Designing a nanobody against an FeS cluster biogenesis protein

The target is an FeS cluster biogenesis domain-containing protein, or possibly one domain of it. Its site combines a helix bearing hydrophobic and acidic side chains, neighboring strands, and a tryptophan in a loop.

Target sequence: MIADNIIIMMCITDEATGIIQEMQKEMTPDLYLTLFSGGVGCGAPVIKLEMKPALEDDIIENISGFEIRIRPAIMKFLPDAEILVEDTFWGKKLKVKTVYGCR

Starting nanobody: QVQLVESGGGLVQAGGSLRLSCAASGSSFIILSMGWYRQAPGKQRELVAVITIDGTTNYADSVEGRSTISSDNAKNTVYLQLSSLKPEDTAVYYCNAELLFPRTTSFVVDYWGQGTQVTVSS

All structures and binding outcomes here are computational predictions, and none has been measured experimentally. Numbering is sequential along each chain, not an antibody scheme.

The nanobody initially makes most of its contacts through CDR3, its third binding loop. Each candidate adds mutations to the template, the best design so far, which stays unchanged unless a replacement is noted.

1. L100→W and V108→S alter two binder residues resting against target W90; V108 also touches target G91 and K93. The candidate ranks far worse, with no reliable binding pose. Crowding at 100 or lost hydrophobic packing at 108 could be responsible.

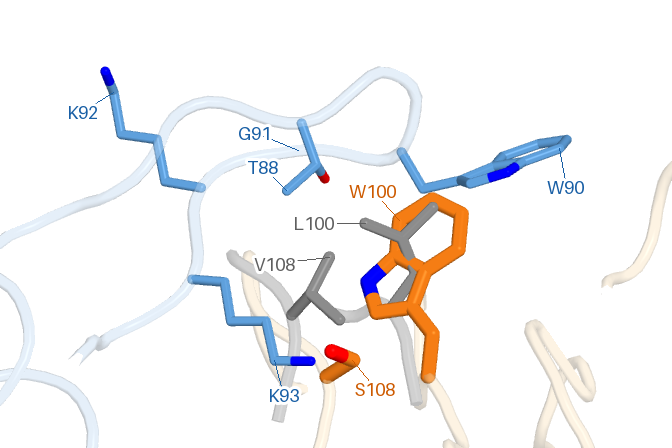
V108→S and L100→W near target W90 and K93, with old side chains gray, new ones orange and target residues blue. The close-ups each come from a single predicted structure, whose polar contacts are dashed; some don't hold up in repeat predictions, and the text doesn't count them.

2. L32→F enlarges a CDR1 contact with target W90, while F107→Y adds a hydroxyl to the ring lying on target helix residues I19, E22 and M23. The pair is predicted to be severely damaging. The model cannot place the binder confidently, so contacts offer no explanation.

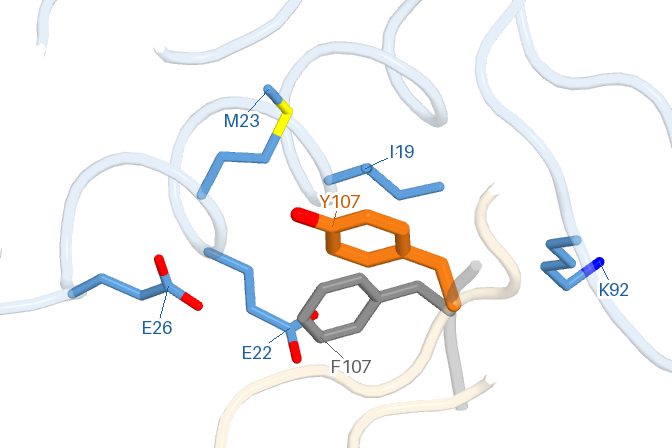
F107→Y beside target I19, E22 and M23.

3. L100→T changes a contact with target W90, and V109→L lengthens one with target M23. This candidate underperforms in silico, and its pose is uncertain. Small, polar threonine may cover the tryptophan poorly, though neither mutation is isolated.

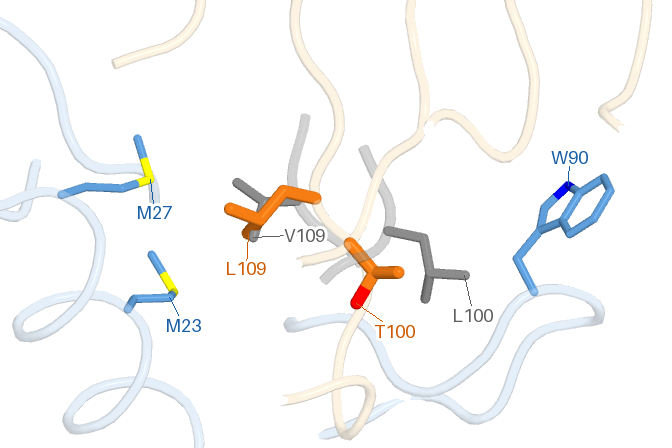
V109→L and L100→T with target M23, M27 and W90.

4. L32→F and F107→W add bulk against target W90 and the target helix, respectively. By the model, binding becomes far less likely. No dependable pose emerges to show which larger side chain is responsible.

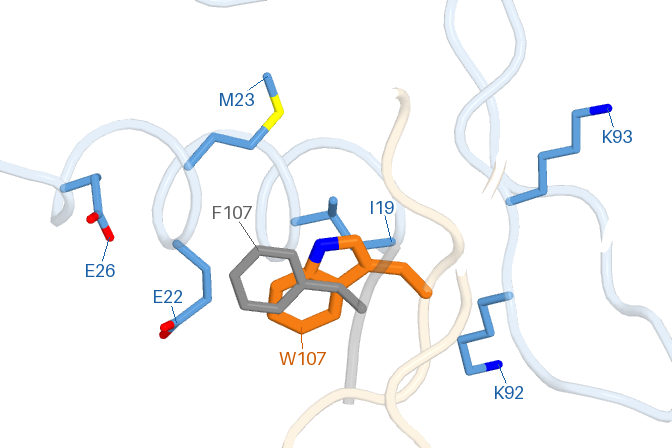
F107→W near target I19, E22, M23 and E26.

5. V108→I and V109→M extend adjacent valines, the first touching target W90, G91 and K93, the second target M23. The candidate ranks far better and becomes the template. Binder I108 keeps those contacts and a backbone hydrogen bond to target K92, while M109 now spans target M23, E50, M51 and L94. The binder's N-terminus also gains contacts, although its Y111 leaves target M27. Flexible methionine plausibly fills space that valine cannot reach, but both mutations may contribute.

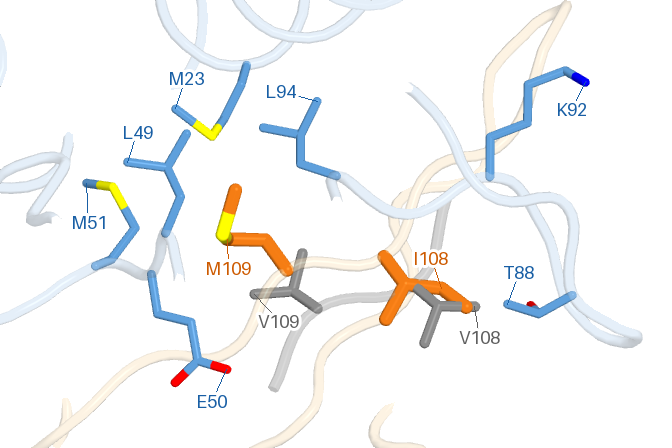
V108→I and V109→M among target M23, E50, M51, K92 and L94.

6. F107→W, now alone, enlarges the ring on target I19, E22 and M23. It outperforms the template in silico and is carried forward. Tryptophan additionally reaches target E26, which loses contacts with binder Q1, V2 and S28. The broader ring probably covers the helix better. This casts suspicion on L32→F in candidate 4, although that template was different.

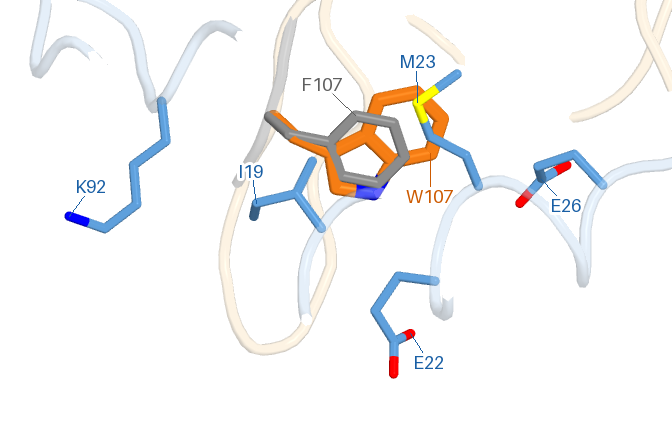
F107→W against target I19, E22, M23 and E26.

7. L100→I reshapes a contact with target W90. D110→S removes a charge that pairs with target K93 but lies near acidic target E50. Together they are predicted to destabilize the complex greatly. With no trustworthy pose, the effects of altered branching and a smaller, neutral side chain cannot be separated.

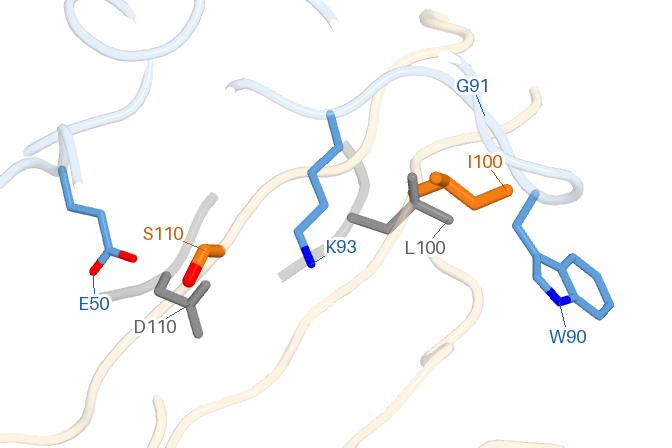
D110→S and L100→I with target E50, W90 and K93.

8. S106→P and D110→T change residues whose backbones hydrogen-bond to target K92 and M51, respectively; D110 also sits between the charges of target E50 and K93. The pair is predicted to be advantageous and enters the template. Both backbone bonds persist, and binder T110 lies against target E50 without the salt bridge to K93. Relief of charge repulsion, stiffening of the loop by proline, or both may explain the gain.

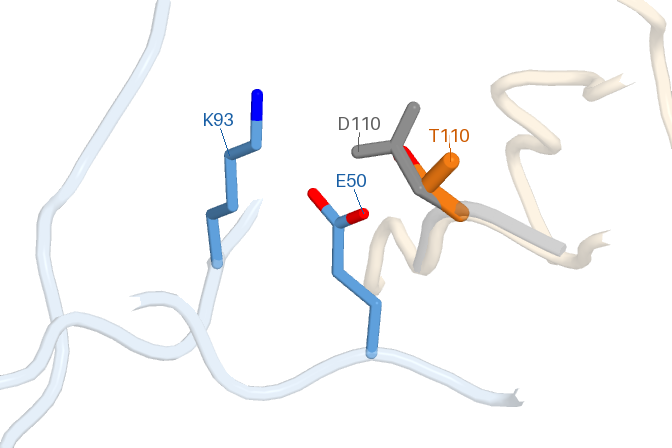
D110→T beside target E50 and K93.

9. F101→I and W107→I replace aromatic rings that both touch target E26, with W107 also covering target I19, E22 and M23. The result ranks much worse. Binder I101 only grazes E26, and I107 retains just I19 and E22. A new salt bridge from binder R103 to target E22 apparently cannot make up for the lost ring surface.

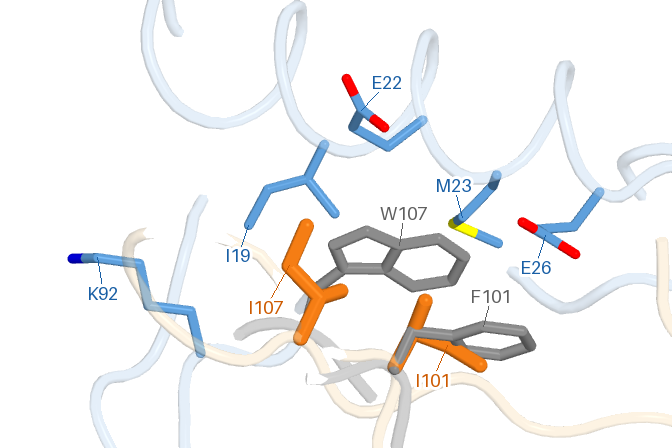
W107→I and F101→I near target I19, E22, M23 and E26.

10. P106→N and T110→V revisit the backbone partners of target K92 and M51. They are predicted to be tolerated, with essentially no change in rank, and are not adopted. Both bonds survive, as does packing against target E50. Neither the proline ring nor the threonine hydroxyl seems essential.

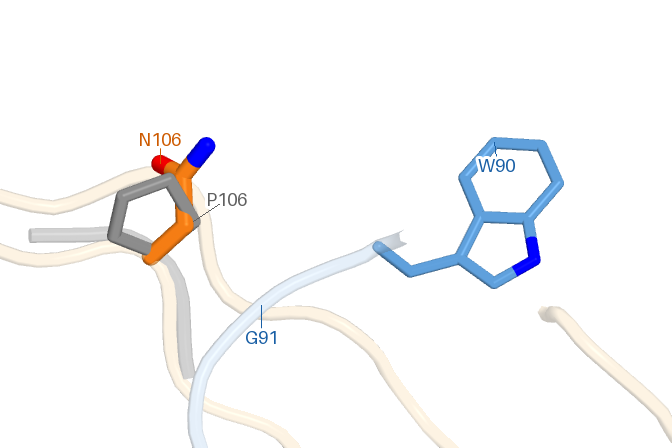
P106→N near target W90 and G91.

11. M109→V restores the original residue where methionine touches target M23, E50 and M51. The reversion is less likely to bind, by the model. Valine still meets target M23 and M51 but misses E50, supporting the idea that reach matters here.

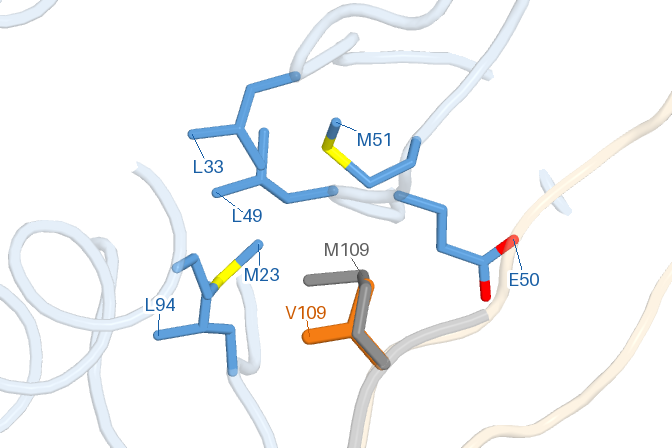
M109→V among target M23, E50, M51 and L94.

12. R103→Y replaces the salt-bridge partner of target E26, and I108→L moves a branch in the side chain touching target W90, G91 and K93. The candidate ranks worse. Tyrosine offers E26 a hydrogen bond instead, while leucine trades packing on W90 for target K92. Losing either the charge pair or the tryptophan contact could account for the decline.

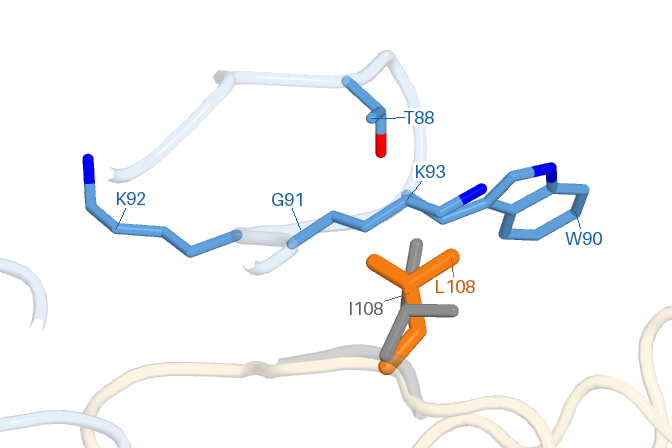
I108→L beside target W90, G91, K92 and K93.

13. I108→V shortens that same side chain, while Y111→H changes a ring resting on target T28, L31 and M51. In silico, the combination underperforms badly. Valine loses target K93, histidine touches target M27 instead of tyrosine's partners, and the binder's N-terminal contacts rearrange. Reduced packing at both positions is a plausible cause.

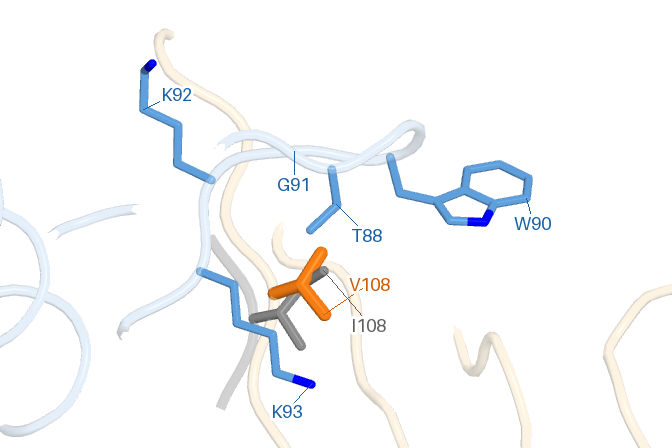
I108→V near target W90, G91 and K93.

14. P106→G removes the ring from the residue whose backbone bonds to target K92. This single mutation is predicted to be highly damaging. The bond remains, but the pose shifts: binder W107 gains target E15, G18 and K92, while the binder's N-terminus loses target M27 and P29. Since serine and asparagine are accommodated here, glycine's flexibility is a likelier cause than the absence of proline itself.

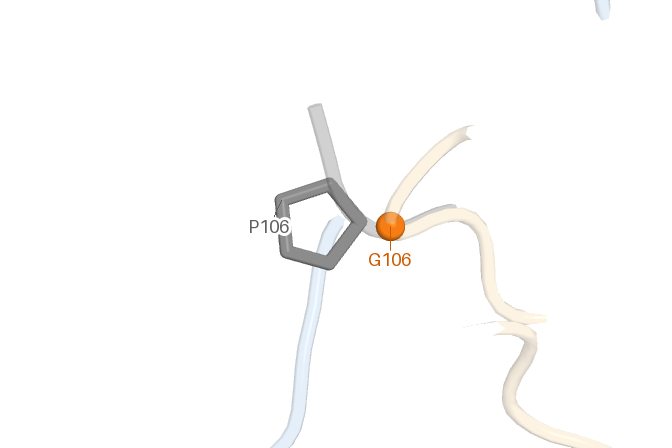
P106→G, with the old binder overlaid on the new pose.

15. I53→V trims a CDR2 residue that only brushes target W90. The ranking is about level, and the template stays. Valine makes no consistent target contact, suggesting that this position contributes little.

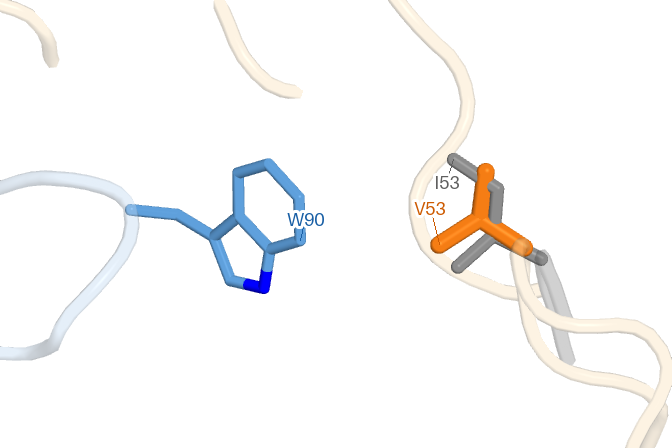
I53→V near target W90.

16. L32→Q and L100→R put polar side chains in place of two leucines on target W90. The model finds binding much less likely and settles on no clear pose. Stripping the tryptophan of its hydrophobic neighbors is a reasonable explanation.

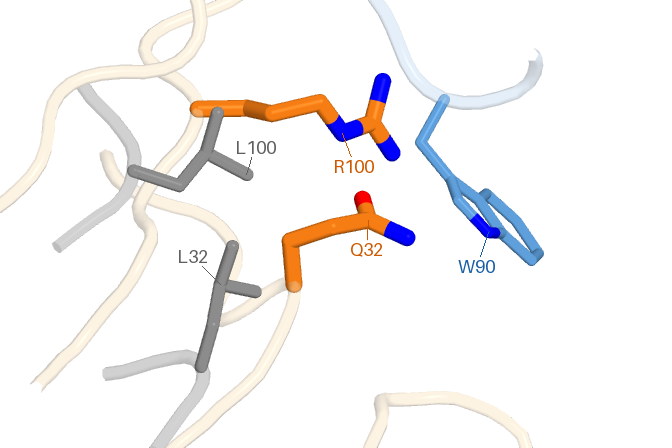
L32→Q and L100→R around target W90.

17. L100→I alters a contact with target W90, and R103→I removes the charge paired with target E26. The mutations are predicted to destabilize the complex. Binder I100 still meets W90, whereas I103 has no stable partner. The missing salt bridge is the visible suspect, though a cost from branching at 100 remains possible.

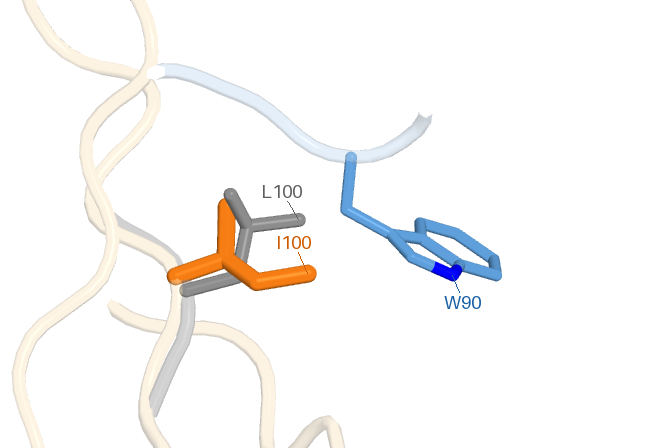
L100→I beside target W90.

18. W107→F shrinks the ring on target I19, E22, M23 and E26, while T110→P changes the residue contacting target E50 and M51. This candidate underperforms in silico. Phenylalanine exchanges E26 for target K92, and proline preserves threonine's contacts. Reduced helix coverage would agree with candidate 6, but proline may also strain the backbone.

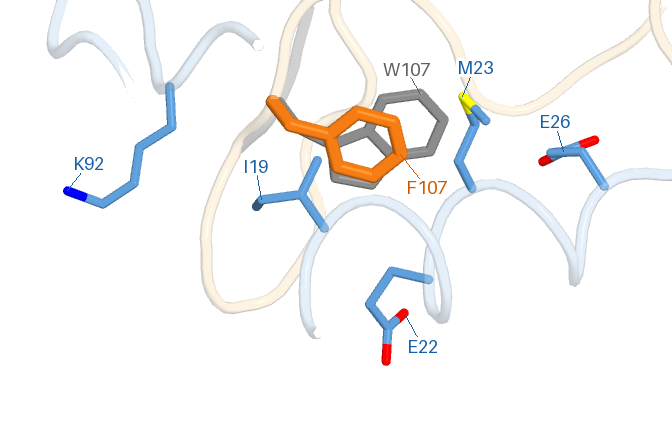
W107→F with target I19, E22, M23, E26 and K92.

The best design overall is candidate 8, which ranks far better than the start and carries S106→P, F107→W, V108→I, V109→M and D110→T.

Final nanobody: QVQLVESGGGLVQAGGSLRLSCAASGSSFIILSMGWYRQAPGKQRELVAVITIDGTTNYADSVEGRSTISSDNAKNTVYLQLSSLKPEDTAVYYCNAELLFPRTTPWIMTYWGQGTQVTVSS

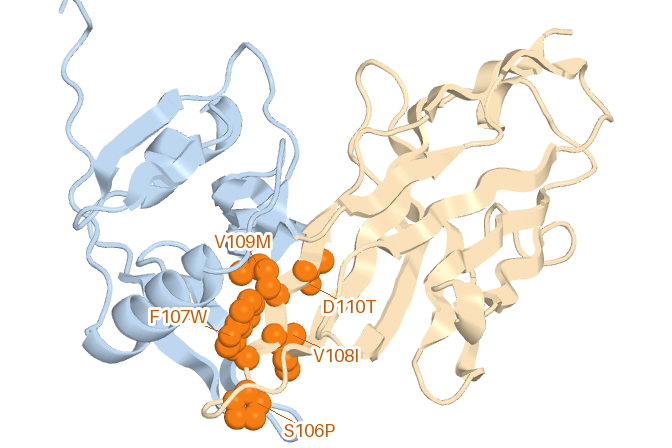
The final complex, with the target pale blue, the binder pale orange and side chains that differ from the start as orange spheres.

The predictions favor a CDR3 held by backbone hydrogen bonds to target K92 and M51, with large hydrophobic side chains along that stretch. The clearest preferences are tryptophan at binder position 107, covering the target helix, and methionine at 109, reaching from target M23 to E50. Paired mutations give less direct support for binder L32, L100 and I108 around target W90, aromatic F101 and positive R103 at target E26, and Y111 against target T28, L31 and M51. At binder position 110, neutral threonine or valine appears to suit the neighboring target E50, while 106 accepts proline or asparagine.

The model disfavors glycine at 106 and a return to valine at 109. Combinations that shrink the aromatic contacts, give up the R103 salt bridge, or put polar or aromatic residues around target W90 are also predicted to weaken binding.